Minibinder mutations against creatinine amidohydrolase

This site on creatinine amidohydrolase from Eubacteriales mixed exposed aliphatic and aromatic side chains with charges of both signs. The chemical problem was to cover the greasy surface without leaving nearby polar groups short of partners. The starting design was a 63-residue minibinder with two helices.

Target sequence: MRLRNLSWKQFKELDREKPVIIPTGAIEVYGPHLPMGGDAIVAEKVADMIGDKLDLLITPTIEMGDSLSLLTPEFPGTMVIKPEHFKGYLEDVCLSLIRWGFKKIFFLNTHVSNVFMITQLGWELEDQYQIRCASMDWWRFIQPYCEGVCEYSGMMAHGHASEAGTSVLKYLTPELVHDEEAVCTSELFEDKFPEFKQYIKFDKYTDTGTLGDATKGTAEKGKVIVERSVNRIVAFIEEYYK

Starting binder: FTFSDDDEDDLALLRIHQQRFDDLLDRLNAGDYGGMTREEIRALMKYYADRYYAASRRWWARH

All structures and outcomes here were model predictions, untested by experiment. Each candidate was built on and compared with the template, meaning the best design up to that point. Mutations always refer to binder residues.

Candidate 1. M45I/W60Q changed two residues of the second helix: M45 lay against target W123, and W60 covered target V80 and K82. The predicted change in binding was a large decrease. No reliable bound arrangement emerged, and the template was kept. Losing a flexible methionine or a broad indole ring could each have removed useful cover.

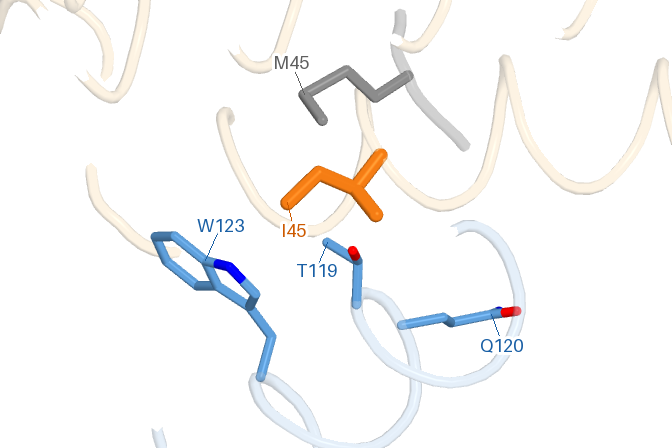
M45I near target T119, Q120 and W123, with the old side chain gray, the new one orange and target residues blue. In every panel, a dashed line is a polar contact in that particular model; a bond that most other predictions lack is treated as absent in the text.

Candidate 2. F1Y/F21L altered F1, on the N-terminal loop beside target L71 and P73, and F21, which reached from the first helix to target F116, T119 and Q120. Predicted binding seemed weaker than for the template. The binder could not be placed with confidence. Leucine may have underfilled the space at 21, though the added hydroxyl at 1 could also have mattered.

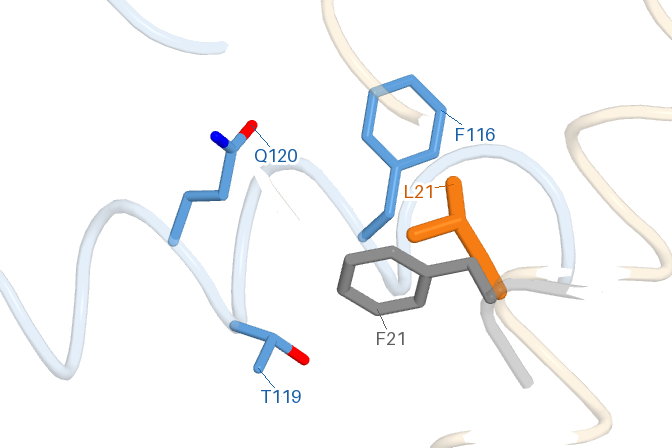
F21L beside target F116, T119 and Q120.

Candidate 3. F21T/R42M replaced the same phenylalanine along with R42, which rested on target W123 and formed a salt bridge with target D127. Calculations indicated that the pair strongly disfavored complex formation. The docking was again uncertain. Threonine offered little of the ring's surface and methionine could not pair with aspartate, so either might have been responsible.

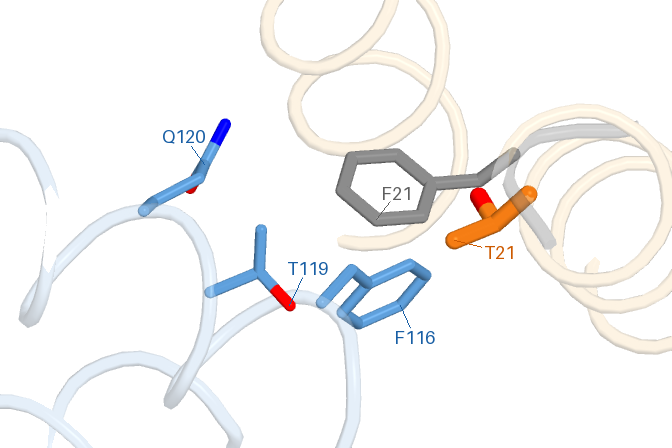
F21T beside target F116, T119 and Q120.

Candidate 4. Q18Y/Y53I changed a residue in each helix. Q18 touched target V112 and hydrogen-bonded to target S113, while Y53 contacted target P83, E84, F116 and M117 and hydrogen-bonded to Q120. The candidate was expected to come out ahead, and it became the template. Y18 lay on V112, and I53 kept P83, E84 and F116. Both hydrogen bonds were gone, suggesting that they were dispensable, but the contacts did not explain the gain.

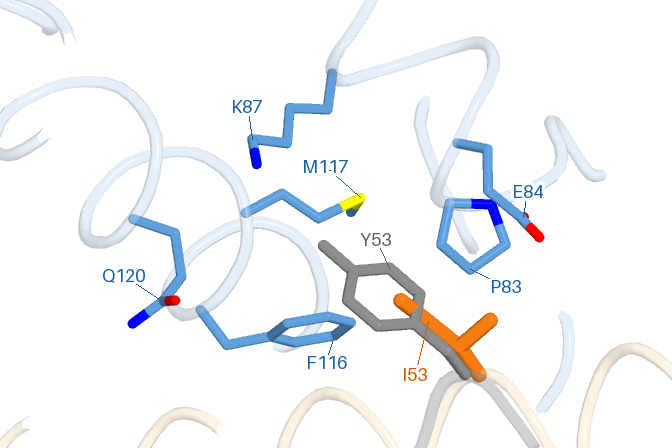
Y53I among target P83, E84, K87, F116, M117 and Q120.

Candidate 5. L11K/L25Y altered the first helix, where L11 sat on target L68 and L25 grazed target V115 and T119. Modelled binding deteriorated sharply. K11 left L68 for target S69 and a hydrogen bond to the L71 backbone, while Y25 only brushed target T119 and S135. Binder R15 lost S69, and binder F3 lost target T72. The new polar contact may have been poor compensation for nonpolar packing, although L25Y could have contributed.

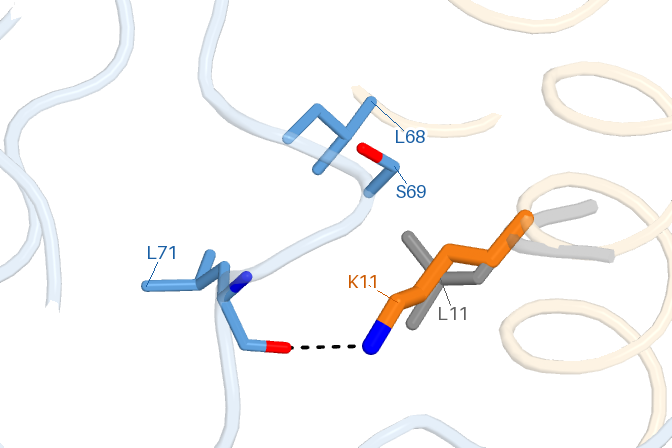
L11K near target L68, S69 and L71.

Candidate 6. A49W/Y52L changed neighbors on the second helix. A49 lay against target F116, and Y52 touched target D66, P83 and F116, with a hydrogen bond to D66. Predicted binding went down steeply, and no dependable complex was found. Tryptophan may have crowded a space that suited alanine, while leucine had no hydroxyl to offer D66.

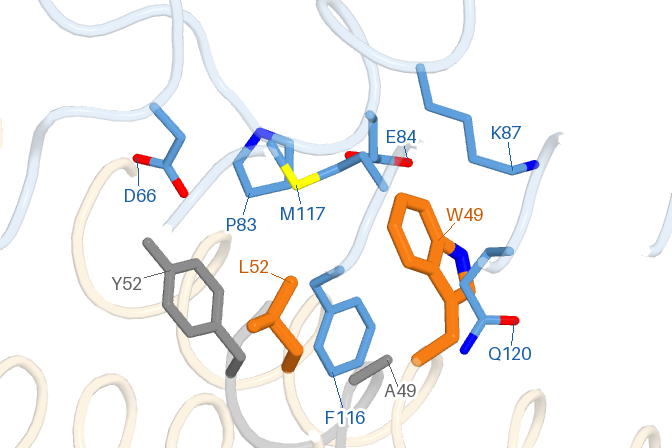
A49W/Y52L near target D66, P83, F116 and Q120.

Candidate 7. Y18M/D23Y replaced the tyrosine on target V112 and an aspartate that formed a salt bridge with target K197. The calculations showed essentially no change in binding, so the template stayed. M18 touched V112 and S113, whereas Y23 found no lasting partner. Binder R15 and I53 lost contacts with target S69 and E84, respectively. Either both positions were tolerant or the effects cancelled.

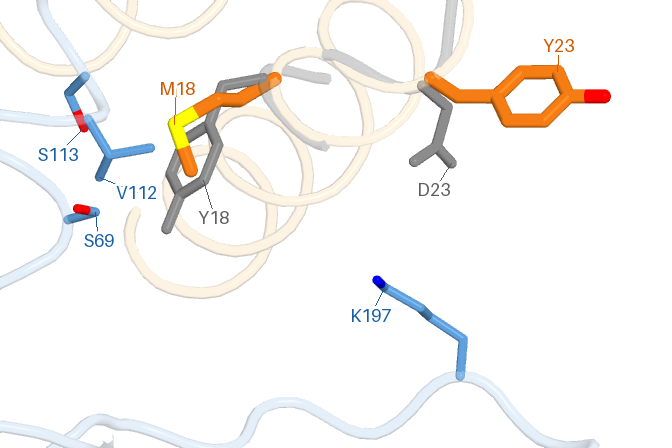
Y18M/D23Y with target S69, V112, S113 and K197.

Candidate 8. W60D alone replaced the indole spanning target V80 and K82. Binding seemed far weaker in the model than for the template. D60 formed a salt bridge with K82 but lost V80. Elsewhere, binder Y18 gained target F116 and a hydrogen bond to the V112 backbone, while binder I53 moved from F116 to M117. An exposed ion pair apparently could not replace broad nonpolar cover, which also made W60Q a plausible liability in candidate 1.

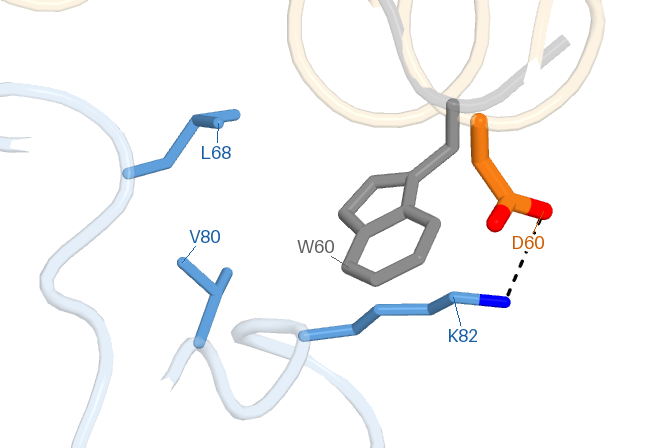
W60D near target L68, V80 and K82.

Candidate 9. D22N changed a first-helix aspartate that sat close to the like charge of target D137. Calculations indicated that it favored complex formation, and it was carried forward. N22 packed against target V115. The neutral amide probably relieved repulsion and was easier to place beside a valine, with almost no change in size.

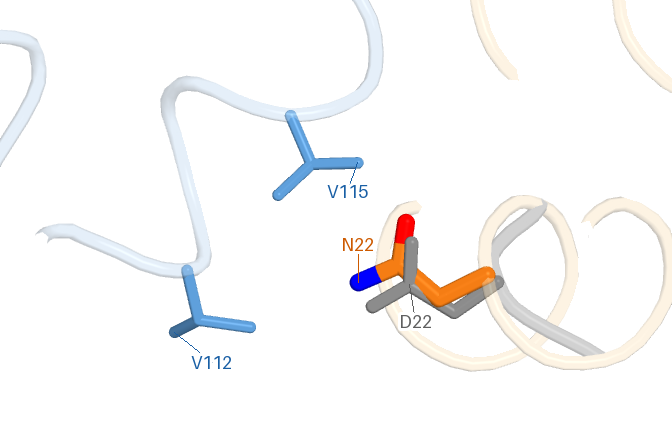
D22N beside target V112 and V115.

Candidate 10. L11I/I53Y changed the leucine on target L68 and returned position 53, then touching target P83 and F116, to tyrosine. The pair was predicted to finish ahead and became the template. I11 contacted both L68 and S69, and Y53 added E84. Slightly wider coverage at either position may have helped. With tyrosine restored, Q18Y was the only mutation remaining from candidate 4.

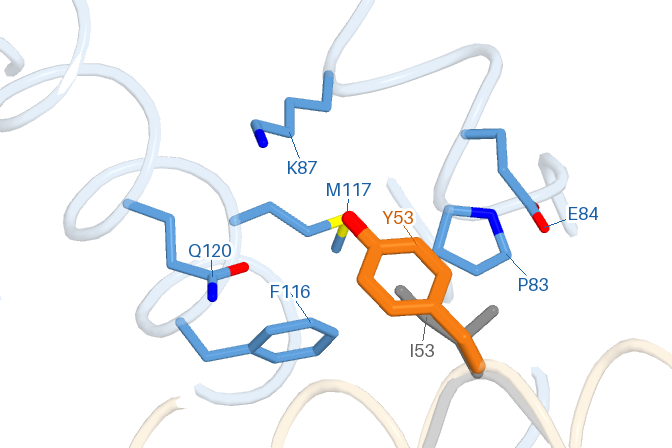
I53Y among target P83, E84, K87, F116, M117 and Q120.

Candidate 11. L28R/M45I replaced two residues, one from each helix, that both lay on target W123. Computed binding deteriorated greatly, with no trustworthy placement of the binder. A charge at 28 or a branched side chain at 45 may have spoiled the packing on the indole. M45I had now appeared in two poor candidates, but never alone.

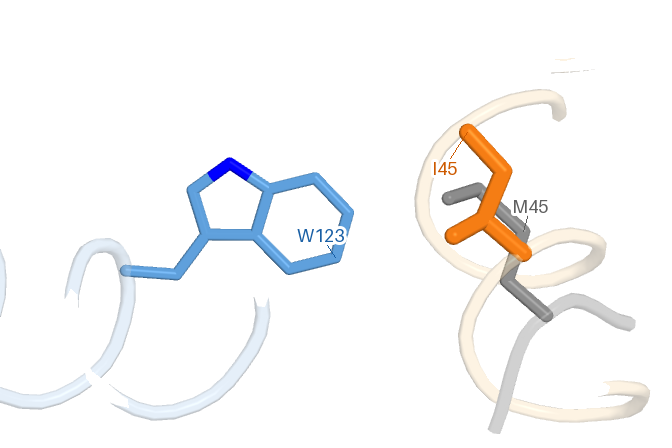
M45I beside target W123.

Candidate 12. L14Y/R20I changed L14, which contacted target L68 and S69, and R20, which had no steady target partner. Predicted binding fell a long way. Y14 left L68, touching S69, S113 and F116 and hydrogen-bonding to S113, while I20 remained unengaged. Among other shifts, binder R42 regained its salt bridge with target D127, but binder F21 lost Q120 and N22 lost V115. The larger ring may have displaced its neighbors, though an effect of R20I could not be excluded.

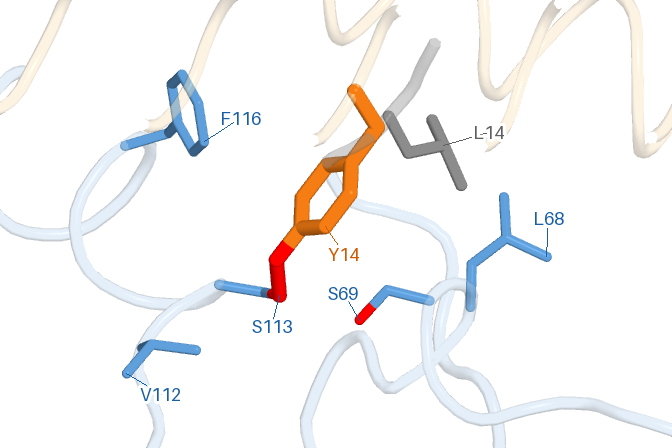
L14Y near target L68, S69, V112, S113 and F116.

Candidate 13. R42N shortened the arginine that, in this template, lay on target W123 without a salt bridge. The predicted result was a decrease in binding. N42 scarcely reached the ring, and binder R15 lost its hydrogen bond to the target S69 backbone. Arginine's long chain and flat charged tip probably suited the indole better than a short amide did.

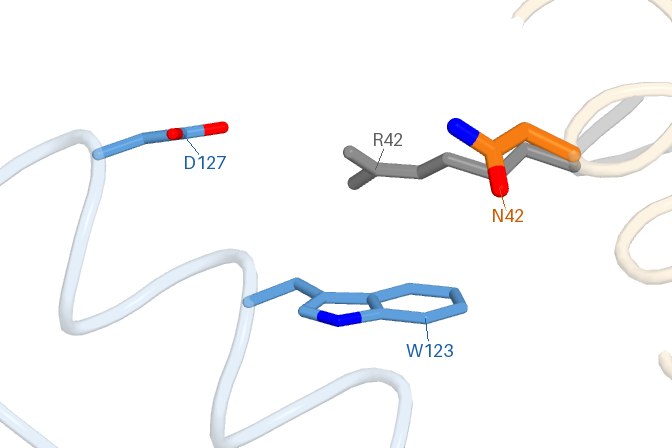
R42N near target W123 and D127.

Candidate 14. F3L/D9R changed loop residue F3, which touched target L71, T72 and P73, and first-helix D9, which had no persistent contact. Modelled binding seemed stronger, and both mutations entered the template. L3 kept only P73, and R9 found no steady partner. Binder R15 lost its hydrogen bond to target S69, and binder Y52 stopped packing on target D66. The contacts did not account for the gain, although longer-range electrostatics might have played a part.

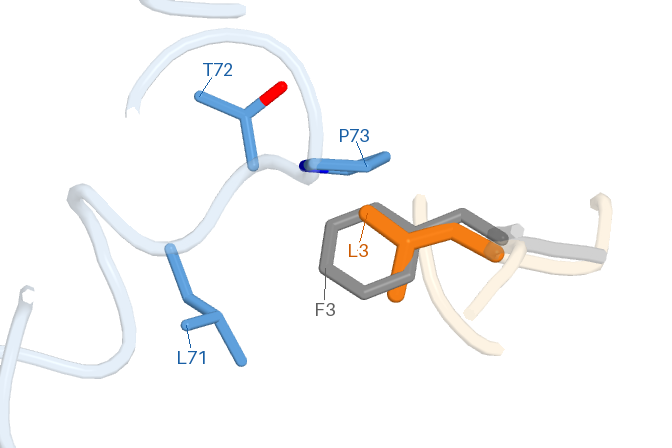
F3L beside target L71, T72 and P73.

Candidate 15. I11L/Y53F reversed the earlier mutation beside target L68 and S69 and removed the hydroxyl from the ring on target P83, E84 and F116. Calculations indicated that this disfavored complex formation, so the template stood. L11 lost S69, F53 kept the same partners, and binder Y52 regained packing on target D66. This fitted a preference for isoleucine at 11, but the missing hydroxyl could also have mattered.

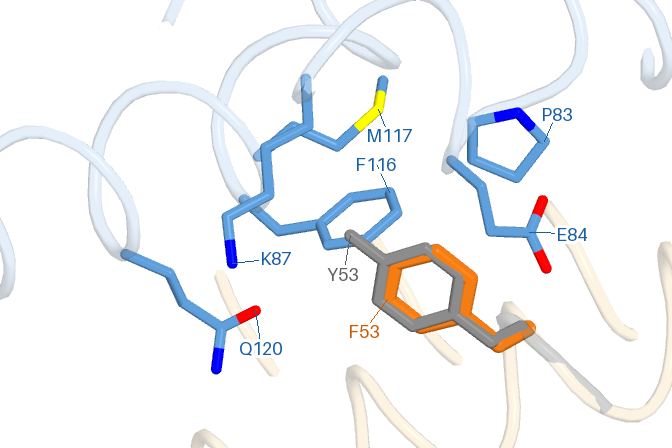
Y53F among target P83, E84, K87, F116, M117 and Q120.

Candidate 16. F1L replaced the terminal ring lying on target L71 and P73. It was expected to come out about level with the template and was not adopted. L1 kept both contacts, suggesting that an aliphatic side chain served as well as an aromatic one here.

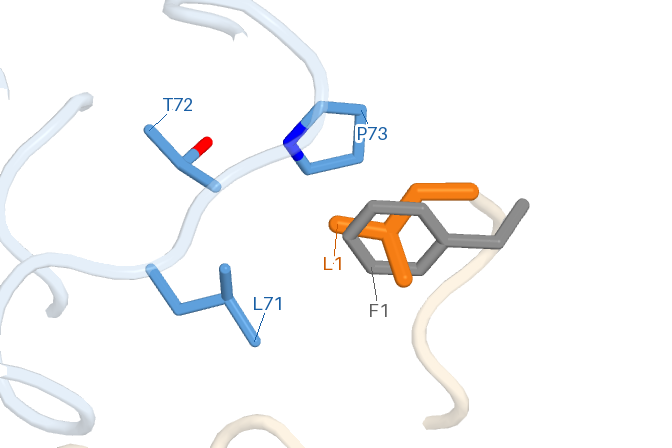
F1L beside target L71, T72 and P73.

The best design overall was candidate 14, carrying F3L/D9R/L11I/Q18Y/D22N. It had a confidently modelled interface and was predicted to bind far better than the starting design.

Final binder: FTLSDDDERDIALLRIHYQRFNDLLDRLNAGDYGGMTREEIRALMKYYADRYYAASRRWWARH

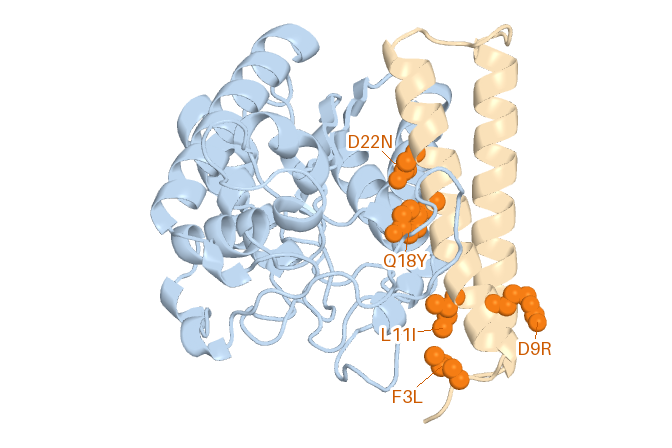
The whole final complex, with the target pale blue, the binder pale orange and side chains that differ from the start shown as orange spheres.

The predictions favored a binder that kept the target's nonpolar patches covered. Single mutations gave the clearest guidance: a broad ring at binder position 60 over target V80 and K82, a long arginine at 42 against target W123, and a neutral amide at 22 near target V115 and D137. Position 1 accepted either phenylalanine or leucine.

Paired mutations gave less certain support to binder I11 and L14 on target L68 and S69, and to L28 and M45 on target W123. Around target F116, they favored keeping aromatic binder residues at 21 and 52 with a small one at 49. Tyrosine at 18 and 53 belonged to the best design, although other hydrophobic residues were tolerated there in some combinations. Binder E8, D26 and R57 formed salt bridges with target K201, R140 and E84, respectively, but were never varied.

The predictions argued against placing an acid near target D137, shortening the side chains that covered target V80 or W123, and trading nonpolar packing for a new hydrogen bond or salt bridge.